Designing a minibinder against a permuted papain-like amidase

The binder covers a surface formed by two helices, a long loop rich in proline and glycine, and the edge of a strand. This surface belongs to a permuted papain-like amidase (YaeF/YiiX, C92 family) from Liquorilactobacillus satsumensis. All structures here are modeled, and the effects on binding are estimates drawn from them that no experiment has tested.

Target sequence: MLKTGDLVFVTATADELAKTIGASTQLNKGKNNLPSYSHVGLIEVTDHGEKFVLHATSKGGCIRETLSGFKKRVAEHCDFYRLSPRYHFDPSTVLRAAYSLLGSPYNFSFAPTAPGFYCADFIYTIFPTGIFSLIPMTFGPNHTVLPFWHDYYQKLAVKIPVAEPGINPNEMLHQVEMFTVFE

Starting binder, 69 residues: MDEEEKEIKKLFDELLGSSGKPTYFKFILKRYGKEIVKEALEEAKKQAPDIPTMSQAFKRLIVLLKQKQ

Structure prediction before any mutation:
Amino acid sequence: MLKTGDLVFVTATADELAKTIGASTQLNKGKNNLPSYSHVGLIEVTDHGEKFVLHATSKGGCIRETLSGFKKRVAEHCDFYRLSPRYHFDPSTVLRAAYSLLGSPYNFSFAPTAPGFYCADFIYTIFPTGIFSLIPMTFGPNHTVLPFWHDYYQKLAVKIPVAEPGINPNEMLHQVEMFTVFE
Amino acid sequence: MDEEEKEIKKLFDELLGSSGKPTYFKFILKRYGKEIVKEALEEAKKQAPDIPTMSQAFKRLIVLLKQKQ
Repeated sequence: MLKTGDLVFVTATADELAKTIGASTQLNKGKNNLPSYSHVGLIEVTDHGEKFVLHATSKGGCIRETLSGFKKRVAEHCDFYRLSPRYHFDPSTVLRAAYSLLGSPYNFSFAPTAPGFYCADFIYTIFPTGIFSLIPMTFGPNHTVLPFWHDYYQKLAVKIPVAEPGINPNEMLHQVEMFTVFE
Repeated sequence: MDEEEKEIKKLFDELLGSSGKPTYFKFILKRYGKEIVKEALEEAKKQAPDIPTMSQAFKRLIVLLKQKQ
């Protein structure tokens, strides 16, 4: 049963950007049976049992939407996770932080210096220090840059932020012990 | 824009760039207020060794400082 503070992860199957994010960040260590993910959001469950996702989206920036609408839009290609009880955080504080970010723009460059947020740094920002850690960003296996990213950043007219501080959904599941949760 | 806001805008542009996002600056000031934004910018500049790290620190610090109010 979902609770406020749970996370929803979207599998990297939706489009070329999502597939390339998954391929650029896929981890082959210790967790070989996990899907590759391209998106992450925060679950809210109200006192009346209503369910919402708070996340940074490419179309709407940082938004709050119903879980039912979210699931339909991702064609149910998502999994729910709960952080291990060993990690200490107040779900109400995380939720308030997420609310404070609503209306922020989406960060299409993924660069720390760009305004706004992408999916994973939205989650990183709202959680207390010590749970998630930033890593040098990668854009392909073995310090390579997949061809999709050369084209993507050329169209944005910005440098590829290789090795700049960032985080991604697959790295979050690598860094932090989480359990699958079912609605 | 008053002199304090001009000072804050200068530091904001240094950390997040002036690349055409004046609406984002106004949004941040409206949401968090001059005091939180100024404190977060100053603290981010103290904590971080380079501009990308300062920018990321700023984004998190405004949330943390808001939570303390």

Each candidate is made from the running best, initially the starting binder, and its mutations carry forward only if it takes that place.

1. What happens with Leu16Ala in binder helix 1 and Tyr24Asp in helix 2? The candidate is predicted to bind far worse. In the starting binder, Leu16 rests on target Thr113, while Tyr24 lies across target Pro105, Pro115 and Gly116. The variant cannot be placed reliably, so its contacts are unknown, but both mutations remove bulk that probably helps cover this loop.

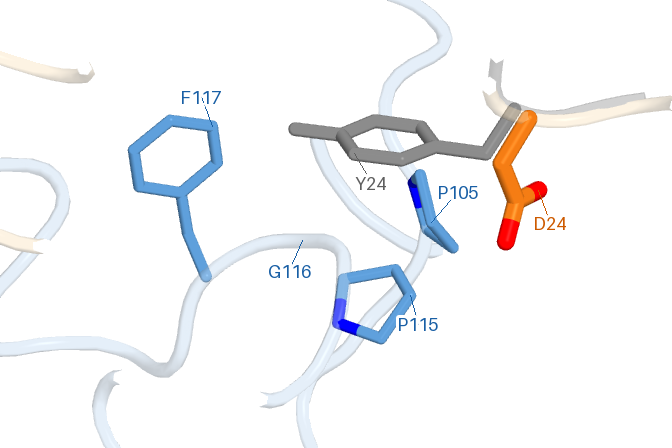
Tyr24Asp is overlaid on the earlier pose near target Pro105, Pro115 and Gly116, with the old side chain gray, the new one orange and target residues blue. Here and below, any dashes link polar atoms that lie close in one sampled model; the description keeps to bonds found in a majority of the models.

2. How does the binder fare with Tyr24His and Phe27Gln, both in helix 2? The calculation strongly disfavors the pair. Phe27 ordinarily covers target Gly103 and Ser104, beside the prolines under Tyr24, and the variant has no dependable pose. Large aromatic rings may suit this shallow surface better than smaller, more polar groups.

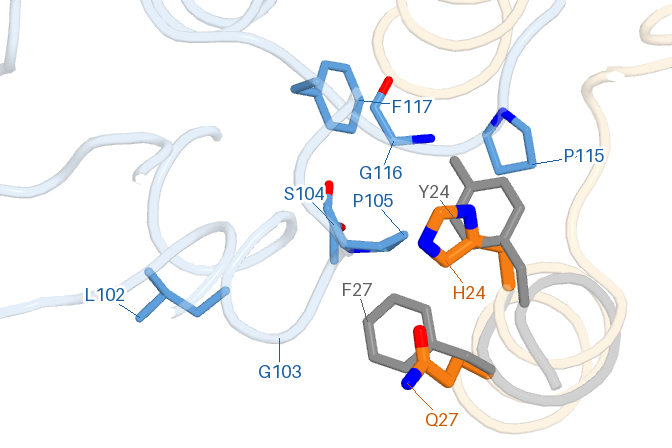
Tyr24His and Phe27Gln are overlaid on the earlier pose near target Gly103, Ser104, Pro105 and Pro115.

3. What follows from Leu15Ala and Leu16Phe in binder helix 1? This candidate is predicted to bind better and becomes the running best. Leu15 only grazes target Thr113, and Ala15 has no steady contact. Phe16 keeps leucine's place against Thr113, while binder Ser55 trades packing against target Pro112 for hydrogen bonds to the backbone of Pro112 and Thr113. The ring may seat the loop more snugly, though neither mutation is tested alone.

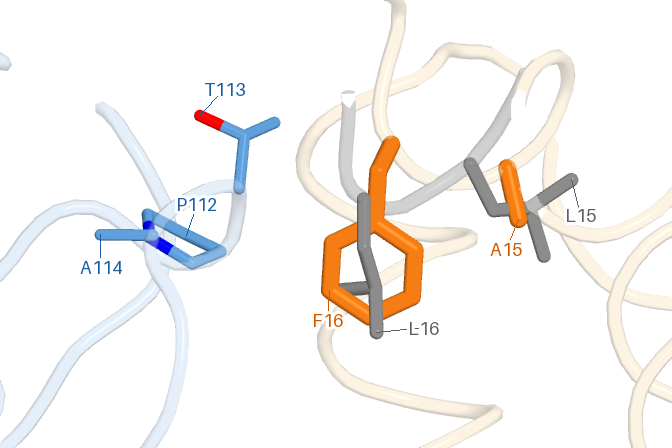
Leu16Phe and Leu15Ala appear with target Pro112, Thr113 and Ala114.

4. What do Lys21Leu in a binder loop and Val63Ala in helix 4 do? They are predicted to diminish binding sharply. In the running best, Lys21 leans on target Pro115, and Val63 nestles among target Ala97, Leu101 and Thr125. No trustworthy pose emerges, but alanine plausibly leaves that largely nonpolar patch underfilled.

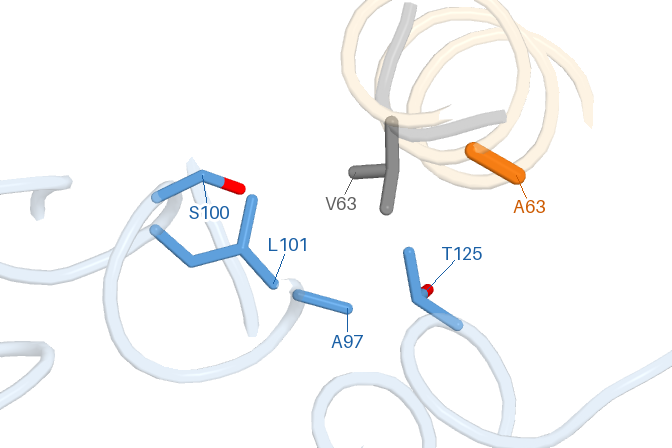
Val63Ala is overlaid on the earlier pose near target Ala97, Leu101 and Thr125.

5. How do Ile51Val and Gln56Glu in binder helix 4 affect binding? The variant is predicted to bind much more weakly. Ile51 merely brushes target Thr113, and Gln56 lies against target Leu134. A negative charge beside leucine could be costly, but with the new arrangement uncertain, the contacts do not clearly explain so large a loss.

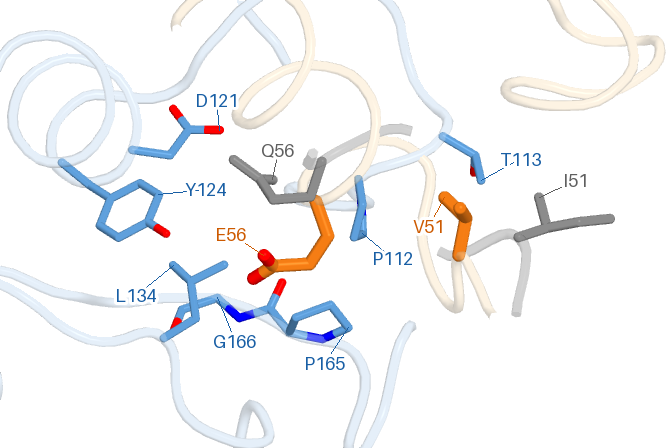
Gln56Glu and Ile51Val are overlaid on the earlier pose near target Pro112, Thr113, Asp121 and Leu134.

6. What if the binder takes Phe16His and Tyr24Arg? The combination is predicted to be very damaging. It replaces the rings on target Thr113 and on Pro105, Pro115 and Gly116, leaving no reliable fit. Aspartate, histidine and arginine at position 24 have all appeared in disfavored pairs, suggesting that a broad ring suits these prolines better than either charge.

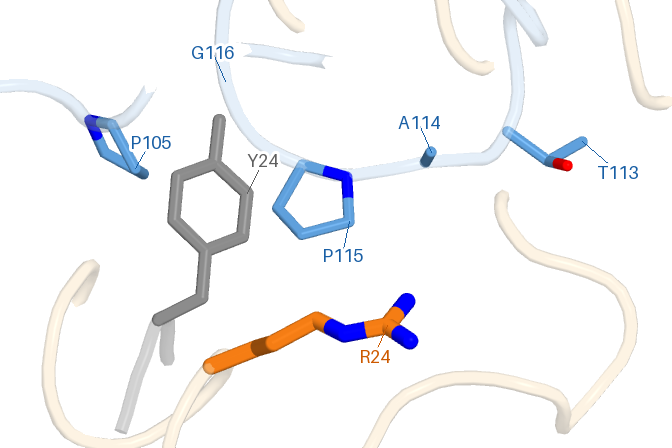
Tyr24Arg appears with target Pro105, Pro115 and Gly116.

7. What comes of Arg31Phe in binder helix 2 with Lys59Arg in helix 4? Binding is predicted to be far worse. Arg31 donates hydrogen bonds to the target backbone at Ser100 and Leu102, which phenylalanine's side chain cannot do. Lys59 bonds to the backbone of target Pro112, Ala114 and Gly116 and lies along Phe117. The new contacts are unresolved, but arginine's broad, flat tip may fit poorly where lysine's compact one sits.

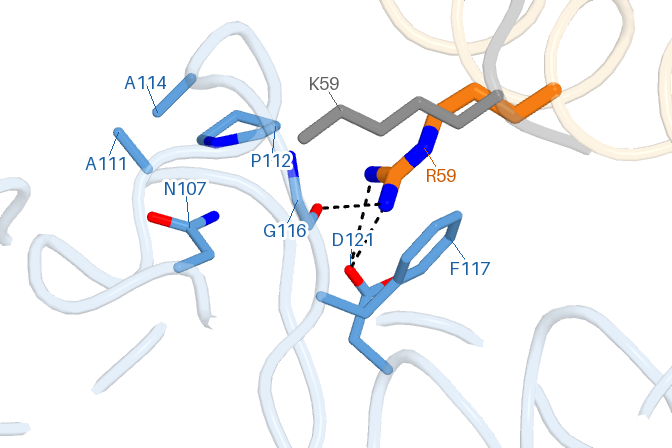
Lys59Arg appears with target Pro112, Ala114, Gly116 and Phe117.

8. How does a binder carrying Lys21Glu, Ile51Thr and Pro52Asp compare? It is heavily disfavored by the calculation. Beforehand, Lys21 meets target Pro115, Ile51 skims Thr113, and Pro52 in helix 4 sits against Pro112, Glu164 and Pro165. The variant's placement is unclear, though Asp52 might both lose proline packing and repel Glu164.

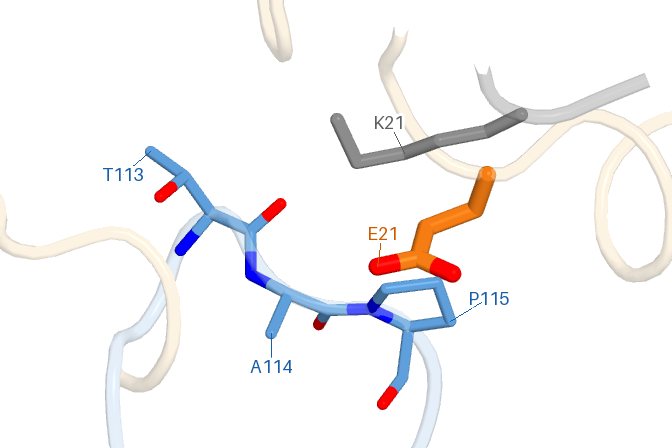
Lys21Glu is overlaid on the earlier pose near target Thr113, Ala114 and Pro115.

9. What is the effect of Lys21Gly and Val63His on the binder? It is predicted to bind far more weakly, with no convincing pose. Glycine removes the side chain touching target Pro115 and may loosen the binder's loop. Histidine may be too large and polar for valine's niche by target Ala97 and Leu101.

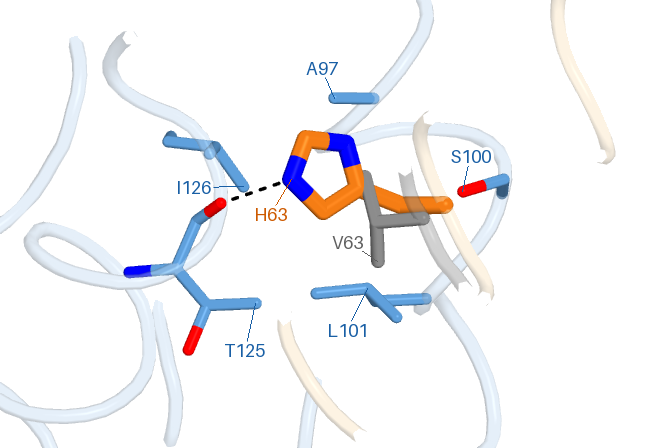
Val63His appears with target Ala97, Leu101 and Thr125.

10. Where do Phe16Tyr, Arg31His and Lys59Leu leave the binder? Together they are predicted to diminish binding greatly. Tyrosine adds a hydroxyl to the ring that meets target Thr113, and histidine shortens the reach toward Ser100 and Leu102. Leucine cannot make lysine's hydrogen bonds to the target loop. Any of these could contribute, and the modeled complex is too uncertain to separate them.

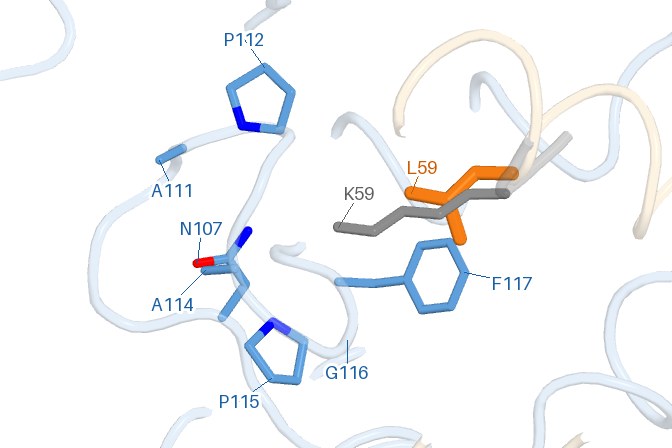
Lys59Leu is overlaid on the earlier pose near target Pro112, Ala114, Gly116 and Phe117.

11. What about the binder mutations Phe27Leu, Tyr32Arg and Val63Ala? This set is predicted to be severely damaging. It removes the ring over target Gly103 and Ser104, replaces a helix 2 tyrosine that touches and hydrogen-bonds to Ser100, and again trims the valine by Leu101. Lost packing is a reasonable guess, although no dependable pose supports it.

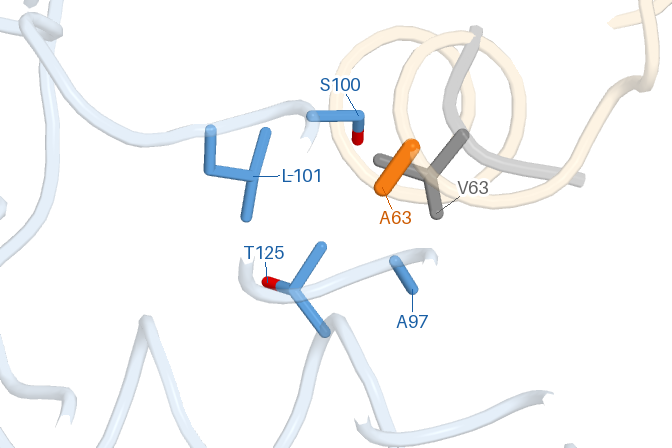
Val63Ala appears with target Ala97, Ser100, Leu101 and Thr125.

12. How do Ala15Leu in binder helix 1 and Ala57Leu in helix 4 turn out? The candidate is predicted to bind much worse and cannot be positioned with confidence. Neither alanine steadily touches the target, so contacts do not explain the result. Since the starting binder accommodates Leu15, crowding of the fold by Leu57, or by the two together, is one possibility.

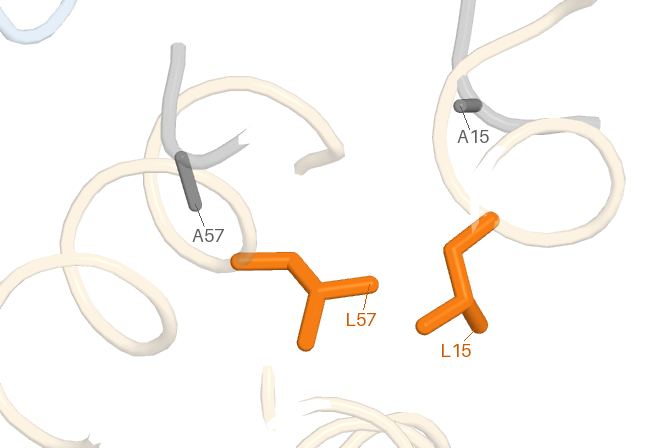
Ala15Leu and Ala57Leu appear with no target residue close enough to draw.

13. What results from Pro52Tyr and Arg60His in binder helix 4? The calculation disfavors them by a wide margin. Arg60 hydrogen-bonds to target Tyr124 and the backbone of Tyr124, Phe127 and Pro128, while lying against Tyr124, Thr125 and Thr129. The new geometry is unsettled, but histidine is probably too short for this network, and tyrosine may crowd proline's site by target Pro165.

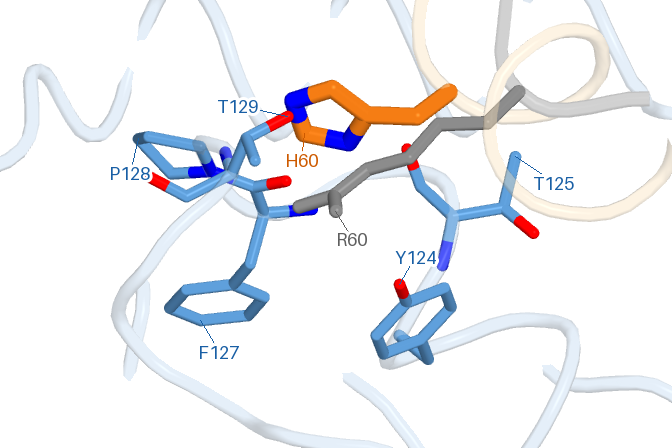
Arg60His appears with target Tyr124, Phe127, Pro128 and Thr129.

14. How does the binder respond to Phe27Lys and Lys59Arg? Much weaker binding is predicted, without a credible pose. A flexible, charged chain replaces the ring on target Gly103 and Ser104, and arginine again replaces the lysine bonded to the target loop. Lys59Arg looks suspect on repetition, but both times it has a partner that could explain the loss.

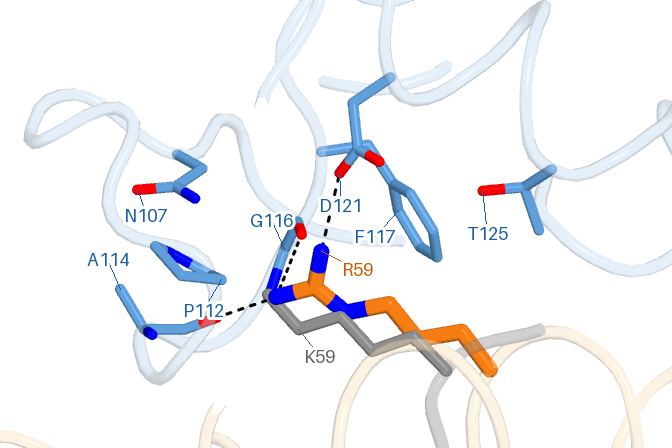
Lys59Arg appears with target Pro112, Ala114, Gly116 and Asp121.

15. What do Gly20Ser in the binder loop and Gln67Leu in helix 4 bring? They are predicted to boost binding, and both pass into the running best. Position 20 has no lasting target contact before or after. Gln67 touches target Thr93 and hydrogen-bonds to its backbone and to Arg96, whereas Leu67 lies against Arg96 and Ala97. Meanwhile, binder Tyr32 loses its packing and side-chain bond with target Ser100. Leucine may suit alanine's methyl group and arginine's hydrocarbon stem, though Ser20 could help indirectly.

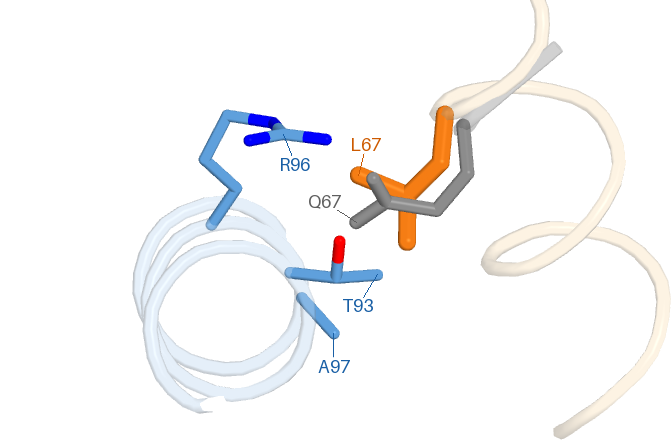
Gln67Leu appears with target Thr93, Arg96 and Ala97.

16. What happens when the binder receives Ala15Leu, Tyr32Phe and Thr53Glu? It is predicted to bind more tightly and becomes the running best. Restored Leu15 grazes target Thr113, Phe32 rests on Ser100 instead of bonding to its backbone, and Glu53 in helix 4 meets Pro165 more fully than threonine does. Binder Phe16 also reaches target Ala114. In exchange, binder Tyr24 and Ser55 lose bonds to the backbone of target Gly116 and Pro112, respectively, and binder Pro52 leaves Pro112. The added packing may outweigh these losses, but no single mutation can be credited.

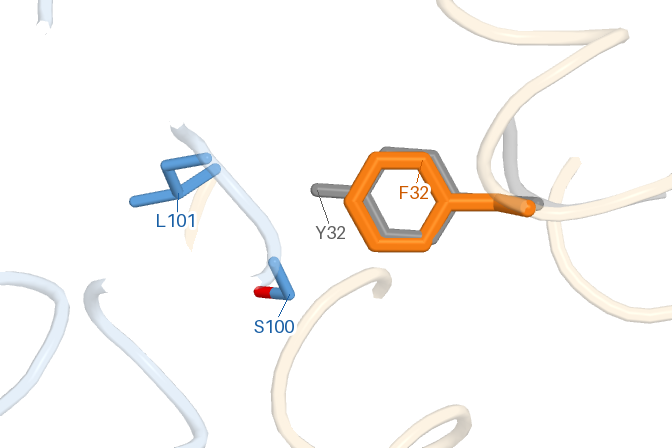
Tyr32Phe appears with target Ser100 and Leu101.

17. How do Phe16His, Ser20Ala and Leu67Tyr change the binder's prospects? The candidate is predicted to bind far worse, so the running best stands. Phe16 covers target Thr113 and Ala114, and Ser20 has no steady contact. Leu67 rests on target Arg96 and Ala97, with its own backbone bonded to Arg96. The variant lacks a reliable pose, but histidine may be too polar for its site and tyrosine too bulky.

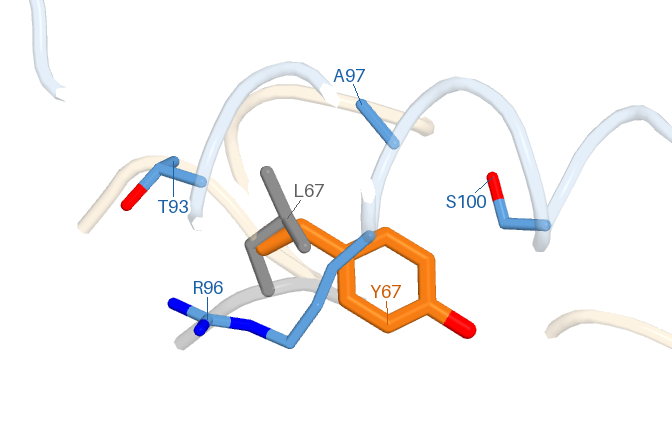
Leu67Tyr appears with target Thr93, Arg96, Ala97 and Ser100.

Candidate 16 is the overall best and is predicted to bind far better than the starting binder. It carries Leu16Phe, Gly20Ser, Tyr32Phe, Thr53Glu and Gln67Leu, with position 15 back at leucine.

Final sequence: MDEEEKEIKKLFDELFGSSSKPTYFKFILKRFGKEIVKEALEEAKKQAPDIPEMSQAFKRLIVLLKLKQ

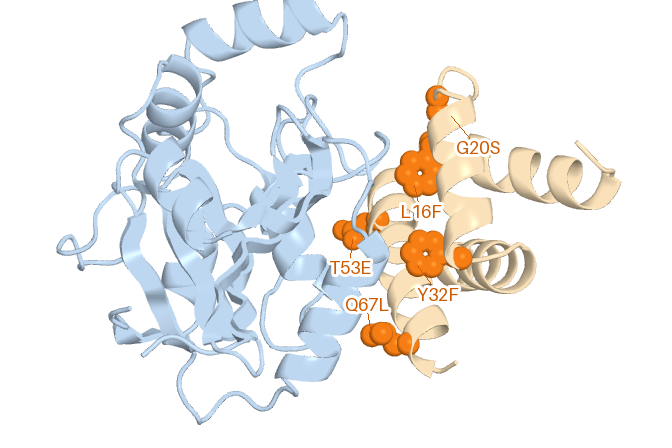
The whole final complex shows the target in pale blue and the binder in pale orange, with side chains that differ from the start as orange spheres.

Against this target, the predictions favor a binder that lays aromatic rings over the long loop and the helix before it: Phe16 on target Thr113 and Ala114, Tyr24 on Pro105 and Pro115, Phe27 on Gly103 and Ser104, and Phe32 on Ser100. They also favor keeping binder Arg31, Lys59 and Arg60, whose long side chains donate hydrogen bonds to the target backbone. Aliphatic Val63 and Leu67 suit the target helix around Ala97, while binder Pro52 and Glu53 cover target Pro165, Ser55 meets Thr113, and neutral Gln56 meets Pro112 and Leu134.

The calculations disfavor candidates with small or charged replacements for the rings, histidine at binder position 16 or 24, substitutes for the backbone-binding lysine and arginines, or alanine or histidine at position 63. Every candidate combines mutations, so these preferences are inferred from groups of changes and remain unproven for any single residue.